# Substitutions in a minibinder against a MoaD/ThiS family protein

The target is a MoaD/ThiS family protein from a Chloroflexota bacterium. Its binding site spans a partly hydrophobic sheet, neighboring arginines and the start of the C-terminal tail.

Target sequence: MVVEVRVEVHLARGLRVHVEAPDRVVVSGASAREAIDDLIRLHPALGKFVLDDARRLRRHVNIFINDEQLCDRDQLSDQVSDGDRIHILPAVSGGTSEDNQGLRSDHD

Starting 89-residue binder: DKLFRKKIKEFLKMIKNNDEDYAEIGLKLSDDFDLGYVESKKAGFKAWALYTKDLLPVFLTTNFDKFMKFLEENSKILQKDIEEDEARQ

Folding the sequences together gives this model.
């Protein structure tokens, strides 16, 4: 009997500020592609914040499968196993306007 | 490696001083590189990153020791880049 692969997708706050979605979603799929597609089926508004028009991972979005960075950002072909955790998070920059304004930017 | 180590120390202090359940912390090394950190205490998740200026990850990991090892292995390149960025300012 083949058991359907179930994974937990954890959504970072920086991503969820654009879309009302829970911080954790259980999805099914044997690859990151299938898991992300199932996530978007359950929460369609996430699609444009996670994938670009060519359905590749957006350049400012990062994915971990358990403790490992996603390898295939274009096809999302990385395999997942039952019980895996997928973390979706935005890139974070020190160049935010508030941080830059407060730093005076000069160095000794 | 003086400028590099000062930047790393500052970055780690920002992380240490954070008391909130969720954190997104960044520090600019130069025009070309940023340090980044994300934490969700609720999810039990931490990640450290070195990004290019386009916010593409050069190195991204949930393992602090691997992150520090990567930074140390590349410290001279990063130091030189910080020096060159400062000279352009």
């Amino acid at each position: 009997m083949v058991v359907e692969v179930r994974v937990e997708v954890h959504l970072a706050r920086g991503l969820r500020v654009h879309v009302e979605a829970p911080d954790r979603v259980v999805v099914s799929g044997a690859s990151a592609r299938e898991a992300i597609d199932d996530l978007i089926r359950l929460h369609p508004a996430l699609g444009k914040f996670v994938l670009d028009d060519a359905r590749r991972l957006r350049r400012h979005v990062n994915i971990f499968i358990n403790d490992e960075q996603l390898c295939d950002r274009d096809q999302l072909s990385d395999q997942v196993s039952d019980g895996d955790r997928i973390h979706i998070l935005p890139a974070v920059s020190g160049g935010t306007s508030e941080d830059n304004q407060g730093l005076r930017s000069d160095h000794d | 490696d003086k400028l590099f180590r000062k930047k790393i120390k500052e970055f780690l202090k920002m992380i240490k001083n954070n008391d909130e359940d969720y954190a997104e912390i960044g520090l600019k090394l130069s025009d070309d590189f940023d340090l980044g950190y994300v934490e969700s205490k609720k999810a039990g998740f931490k990640a450290w990153a070195l990004y290019t200026k386009d916010l593409l990850p050069v190195f991204l990991t949930t393992n602090f020791d691997k992150f520090m090892k990567f930074l140390e292995e590349n410290s001279k390149i990063l130091q030189k880049d910080i020096e060159e960025d400062e000279a352009r300012q």

All structures and effects on binding here are computed predictions, not measurements. Each mutant is made from the best binder so far, called the incumbent, and its substitutions carry forward only if it takes the incumbent's place.

## 1. Ala47Glu and Asp54Tyr

Next to the starting design, the mutant with glutamate in place of Ala47 and tyrosine in place of Asp54 is predicted to bind far worse. Ala47 originally rests against target Phe64, and Asp54 forms a salt bridge with target Arg59. Burying a charge or losing that bridge could be responsible.

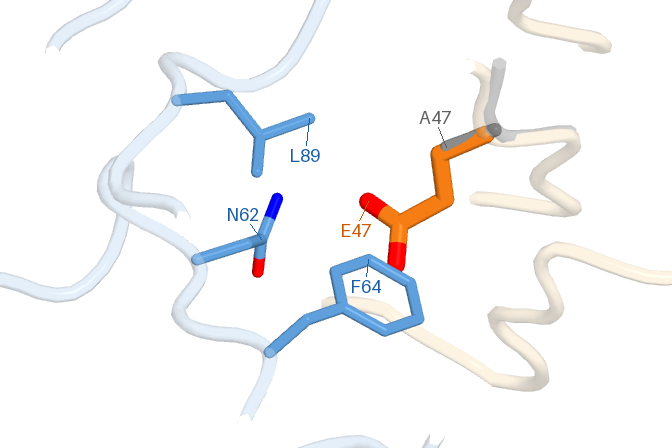
Ala47Glu overlaid on the earlier pose, with the old side chain gray, the new one orange, and target Asn62, Phe64 and Leu89 blue. Each close-up shows one of several predicted models, with close polar atoms joined by dashes; the discussion ignores those that don't recur across predictions.

## 2. Glu10Leu and Tyr51Leu

The verdict on leucine in place of both Glu10 and Tyr51: likely far worse binding. Glu10 has no stable target contact, so suspicion falls on losing Tyr51, which hydrogen-bonds to target Asn62 and covers target Ala91 and Val92.

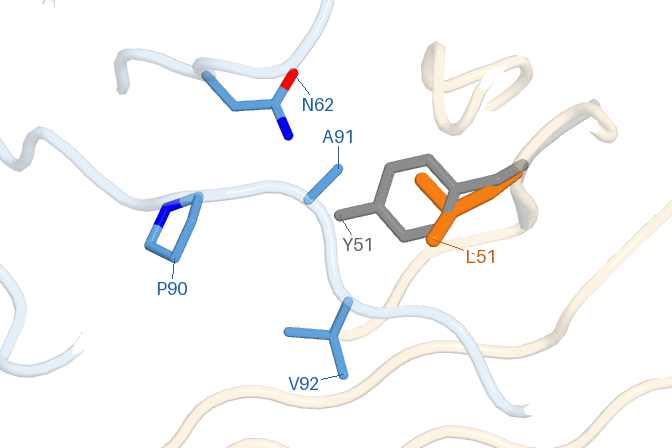
Tyr51Leu overlaid on the earlier pose, with target Asn62, Ala91 and Val92.

## 3. Ala43Ser and Phe45Arg

With serine in place of Ala43 and arginine in place of Phe45, the modelled complex seems far more loosely bound. Ala43 only grazes target His10, whereas Phe45 lies against target Phe64, His87 and Leu89. That largely nonpolar patch probably accommodates a charge poorly.

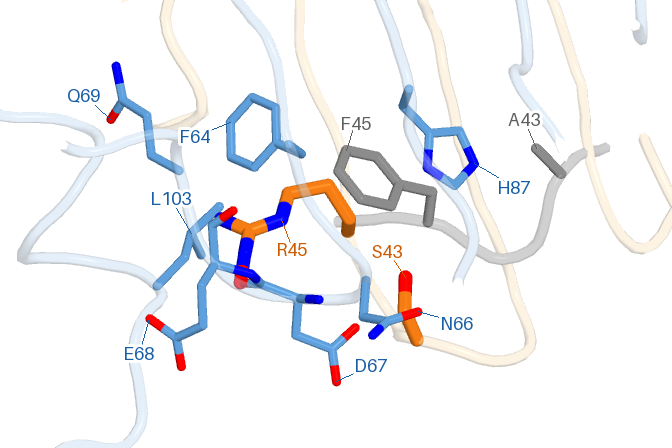
Phe45Arg and Ala43Ser, with target Phe64, Asp67 and His87.

## 4. Leu35Ile and Gly36Tyr

The complex bearing isoleucine in place of Leu35 and tyrosine in place of Gly36 is predicted to be far looser. Both original residues brush target Val92, and a ring may not fit where glycine sits.

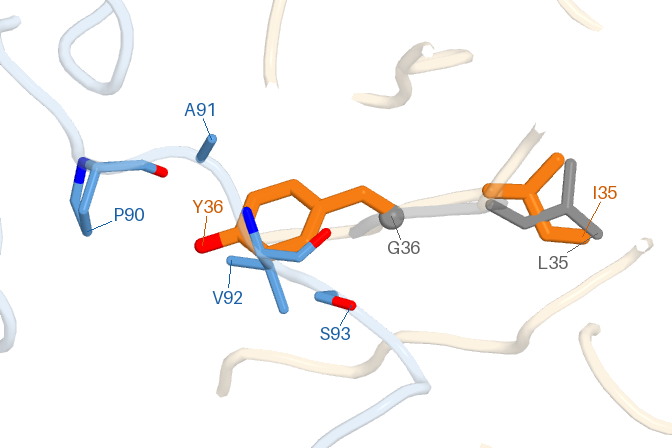
Gly36Tyr and Leu35Ile overlaid on the earlier pose, with target Pro90 through Ser93.

## 5. Leu27His

Histidine in place of Leu27 is predicted to be binding-neutral. Either side chain merely skims the target's tail near Gly94, which suggests a peripheral position.

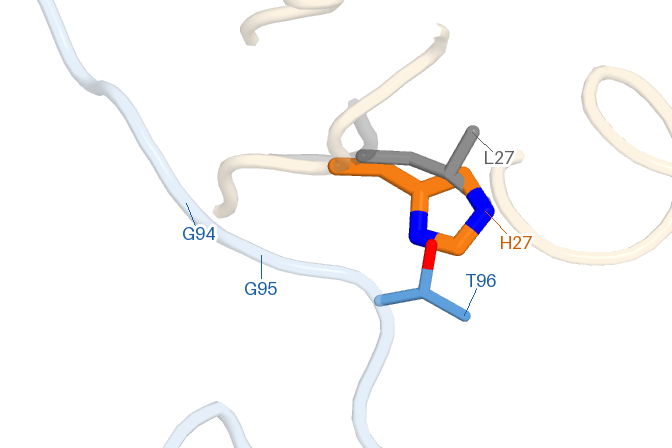
Leu27His, with target Gly94, Gly95 and Thr96.

## 6. Tyr51Phe and Leu55Gly

Next to the incumbent, the mutant with phenylalanine in place of Tyr51 and glycine in place of Leu55 is expected to bind worse. Phenylalanine lacks the hydroxyl that reaches target Asn62, while glycine removes a loop side chain lying against target His60, Ala91 and Ser93. Either loss could matter.

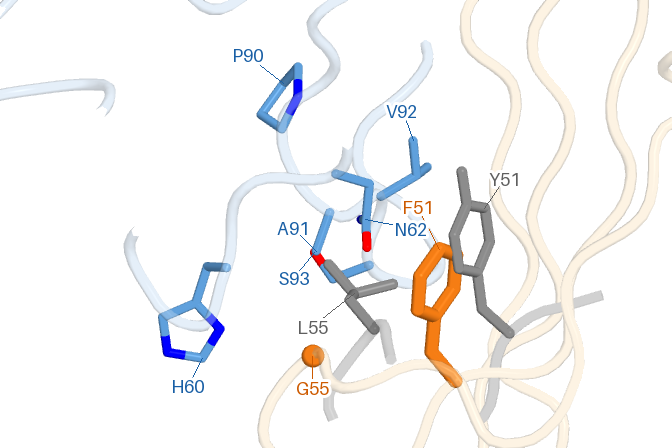
Tyr51Phe and Leu55Gly, with target His60, Asn62, Ala91 and Ser93.

## 7. Lys7Tyr and Tyr51Phe

The verdict on tyrosine in place of Lys7 and phenylalanine in place of Tyr51: likely worse binding. Lys7, in the first helix, has no lasting target contact. Both Phe51 mutants fall behind, hinting that the hydroxyl helps, although neither isolates it.

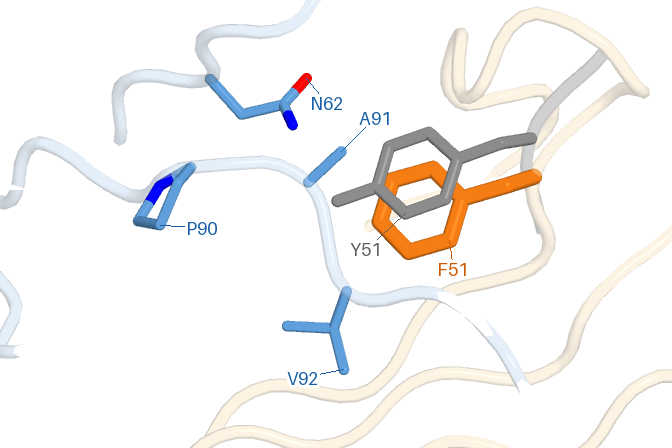
Tyr51Phe, with target Asn62, Ala91 and Val92.

## 8. Leu56Glu and Leu60Ile

With glutamate in place of Leu56 and isoleucine in place of Leu60, the modelled complex seems more tightly bound. Glu56 preserves the packing against target Arg59 and adds a salt bridge, a plausible source of the gain. Ile60, which may also contribute, retains target Asn62 and Phe64 but releases Gln69.

Elsewhere, binder Ala43 gains a backbone hydrogen bond to target Arg85, while binder Val38 and Ala47 lose their packing and Tyr51 loses its hydrogen bond. This mutant becomes the incumbent.

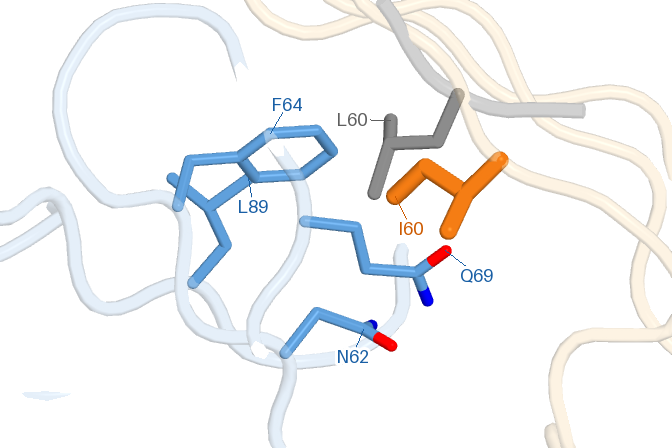
Leu60Ile, with target Asn62, Phe64 and Gln69.

## 9. Tyr37Met and Phe45Trp

The complex bearing methionine in place of Tyr37 and tryptophan in place of Phe45 is predicted to be looser. Tyr37 hardly reaches target Val92, so the likelier cause is an oversized ring against target Phe64, His87 and Leu89.

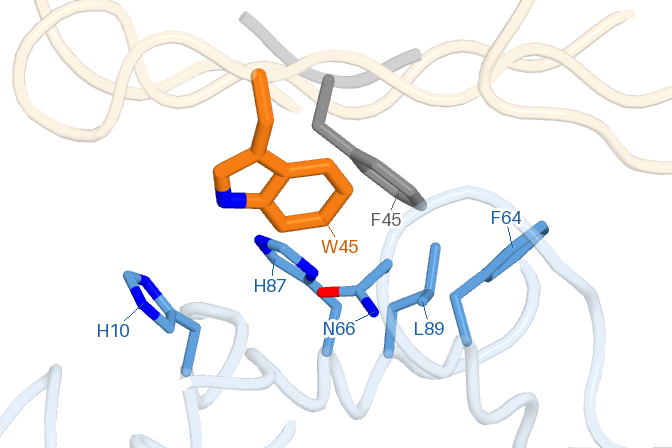
Phe45Trp, with target Phe64, His87 and Leu89.

## 10. Lys6Glu

Glutamate in place of Lys6 is computed to be binding-neutral. This helix position has no persistent target contact with either charge.

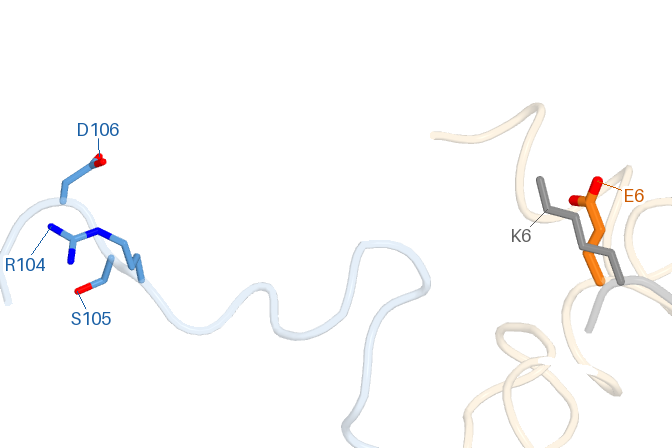
Lys6Glu, with target Arg104, Ser105 and Asp106.

## 11. Met14Gln and Asp54His

Next to the incumbent, the mutant with glutamine in place of Met14 and histidine in place of Asp54 is predicted to bind about equally well. Position 14 lies outside the interface. His54 gives up a backbone hydrogen bond to target His60, while binder Tyr51 regains its bond to target Asn62, perhaps compensating.

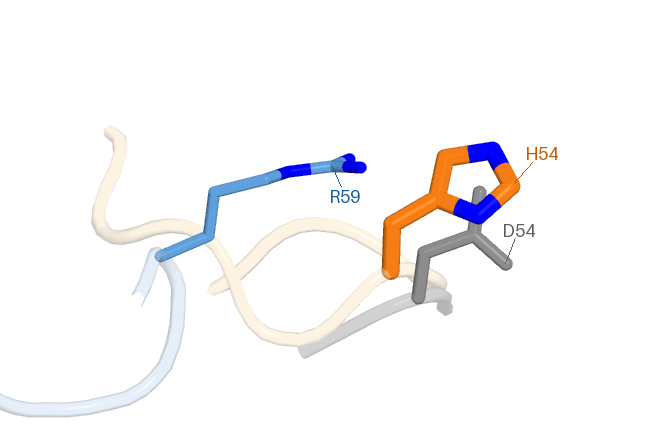
Asp54His, with target Arg59.

## 12. Asp34Glu and Gly36Tyr

The verdict on glutamate in place of Asp34 and tyrosine in place of Gly36: likely far worse binding. The original residues lightly touch the target's tail from Val92 to Gly94. Tyr36 again accompanies a large loss, strengthening the inference that it crowds the tail.

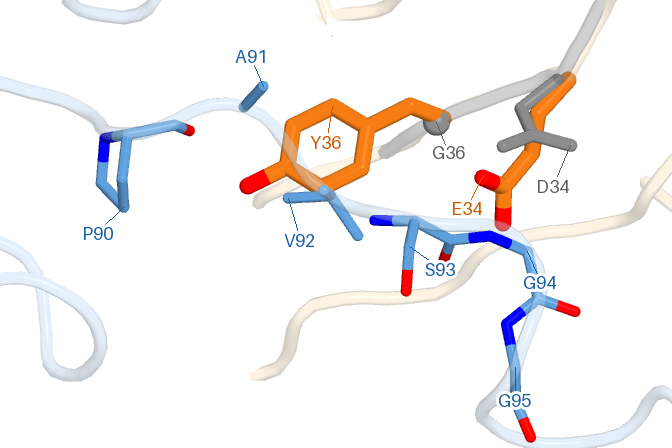
Asp34Glu and Gly36Tyr overlaid on the earlier pose, with target Pro90 through Gly95.

## 13. Glu10Gln and Tyr22Arg

With glutamine in place of Glu10 and arginine in place of Tyr22, the modelled complex seems more loosely bound. Position 10 stays out of contact. Tyr22 leans on target Ala12 and Arg13 and hydrogen-bonds to the latter's backbone. Arg22 instead pairs with target Asp23, which loses its bridge to binder Lys42. It also approaches target Arg16, where repulsion is probable.

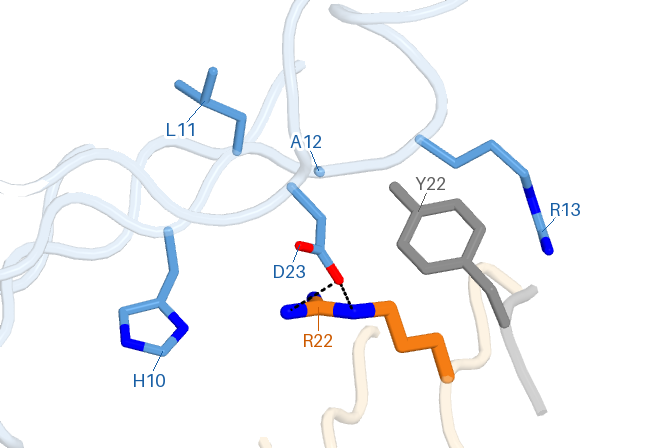
Tyr22Arg, with target Ala12, Arg13 and Asp23.

## 14. Thr62His

The complex bearing histidine in place of Thr62 is predicted to be far looser. This loop threonine fits against target Phe64 and Asp67 and hydrogen-bonds to the latter's backbone. A bulkier imidazole probably cannot reproduce that arrangement.

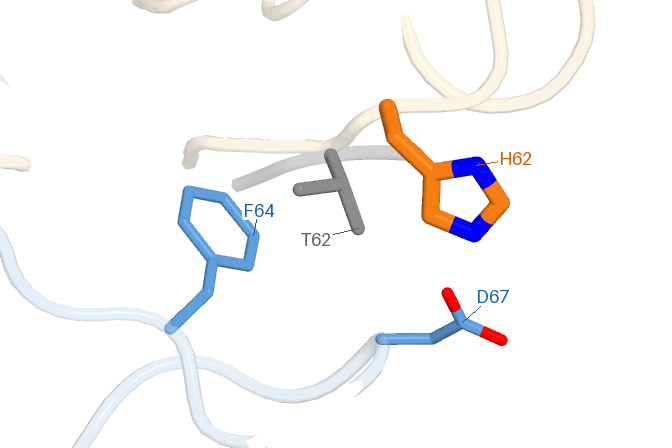
Thr62His, with target Phe64 and Asp67.

## 15. Tyr22Glu and Asp85Tyr

Glutamate in place of Tyr22, together with tyrosine in place of Asp85, is a large predicted gain for binding. Glu22 trades aromatic packing for a salt bridge with target Arg16. Binder Glu20 now pairs with target Arg13, binder Glu24 rests against that same arginine, and binder Val38 recovers target Leu89.

Position 85 has no stable target contact, so charge complementarity is the likelier explanation, consistent with the Arg22 result. This mutant becomes the incumbent.

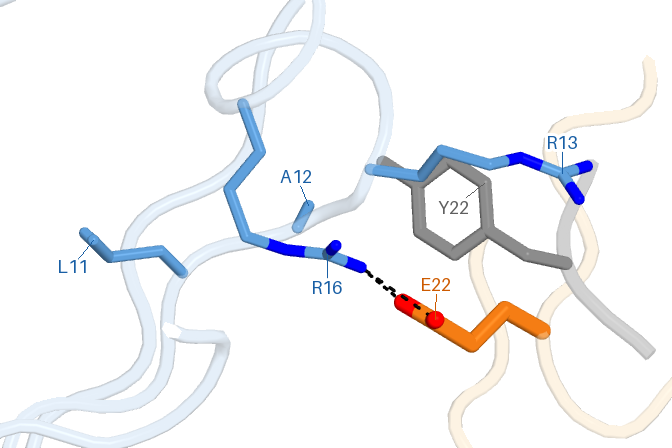
Tyr22Glu, with target Ala12, Arg13 and Arg16.

## 16. Pro57Ala

Next to the incumbent, the mutant with alanine in place of Pro57 is predicted to bind better, and it carries forward. The contacts do not explain why: both residues only graze target Asn62, and binder Val38 loses target Leu89. Removing proline's constraint may let the loop relax.

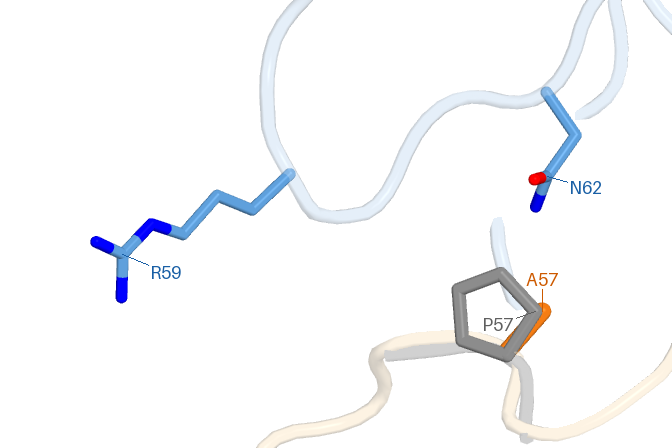
Pro57Ala, with target Arg59 and Asn62.

## 17. Phe45Tyr and Ile60Leu

The verdict on tyrosine in place of Phe45 and leucine in place of Ile60: likely far worse binding. Tyr45 loses target Leu89, and Leu60 loses target Asn62. Although binder Ala47 regains target Phe64, binder Thr62 and Ala43 disengage from target Asp67 and His10, respectively. Either substitution could be disturbing the fit across the sheet.

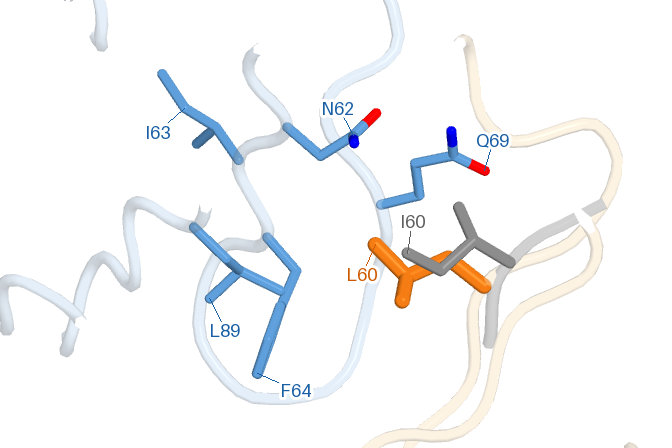
Ile60Leu, with target Asn62, Phe64 and Gln69.

## 18. Glu24Gln

With glutamine in place of Glu24, the modelled complex seems more loosely bound. Gln24 keeps the hydrogen bonds to the backbone of target Arg13 and Gly14, along with the local packing, although binder Ile60 loses target Gln69. The negative charge itself probably helps beside the target's arginines.

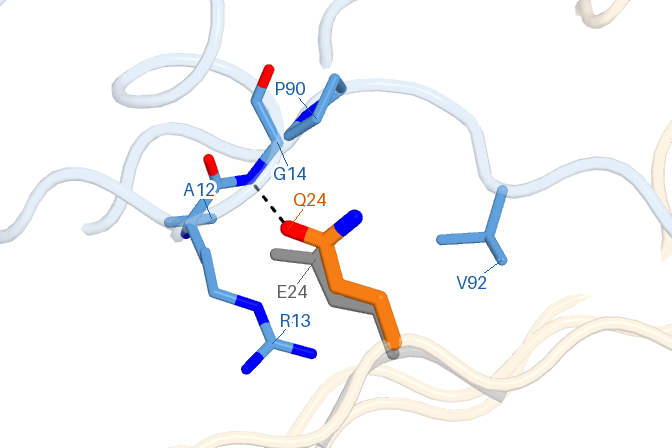
Glu24Gln, with target Arg13, Gly14 and Val92.

## 19. Glu20Asp and Glu22Tyr

The complex bearing aspartate in place of Glu20 and tyrosine in place of Glu22 is predicted to be looser. The shorter Asp20 no longer bridges to target Arg13, and Tyr22 cannot pair with target Arg16. Renewed ring packing against target Ala12 and Arg13 apparently does not compensate.

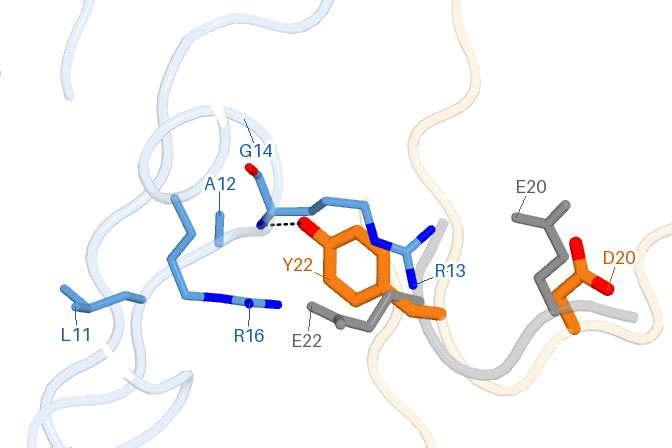
Glu22Tyr and Glu20Asp, with target Ala12, Arg13 and Arg16.

## The final design

The best design is mutant 16, predicted to bind far better than the start, with a confidently modelled interface. It carries Tyr22Glu, Leu56Glu, Pro57Ala, Leu60Ile and Asp85Tyr.

Final sequence: DKLFRKKIKEFLKMIKNNDEDEAEIGLKLSDDFDLGYVESKKAGFKAWALYTKDLEAVFITTNFDKFMKFLEENSKILQKDIEEYEARQ

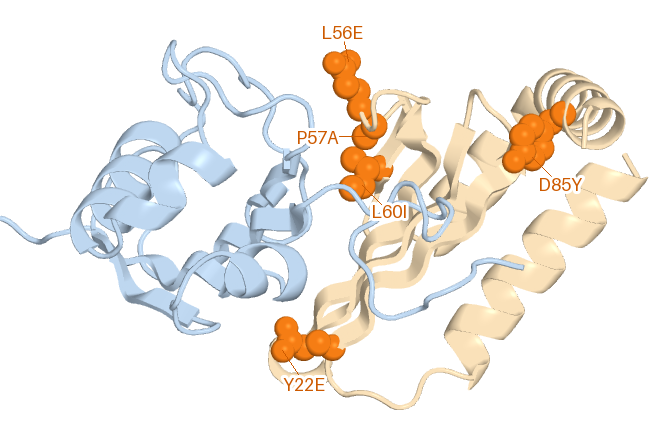
The final complex, with the target pale blue, the binder pale orange and side chains that differ from the start as orange spheres.

## What the target wants

The predictions favor a closely fitted nonpolar center flanked by acids. On the target's sheet, binder Phe45 and Ile60 cover the region around target Phe64, while the small Thr62 bonds to the backbone of target Asp67. Binder Tyr51 and Leu55 supply aromatic and aliphatic packing around target Ala91.

At the edges, the favored residues are glutamates at binder positions 20, 22 and 56, facing target Arg13, Arg16 and Arg59, respectively. Another glutamate at 24 engages the target's backbone, and alanine is preferred to proline at 57.

The predictions argue against histidine at binder position 62 and against neutralizing Glu24. Paired substitutions suggest, less directly, avoiding positive charge at 22, bulk at 36, an acid at 47, and replacement of Phe45 or Tyr51.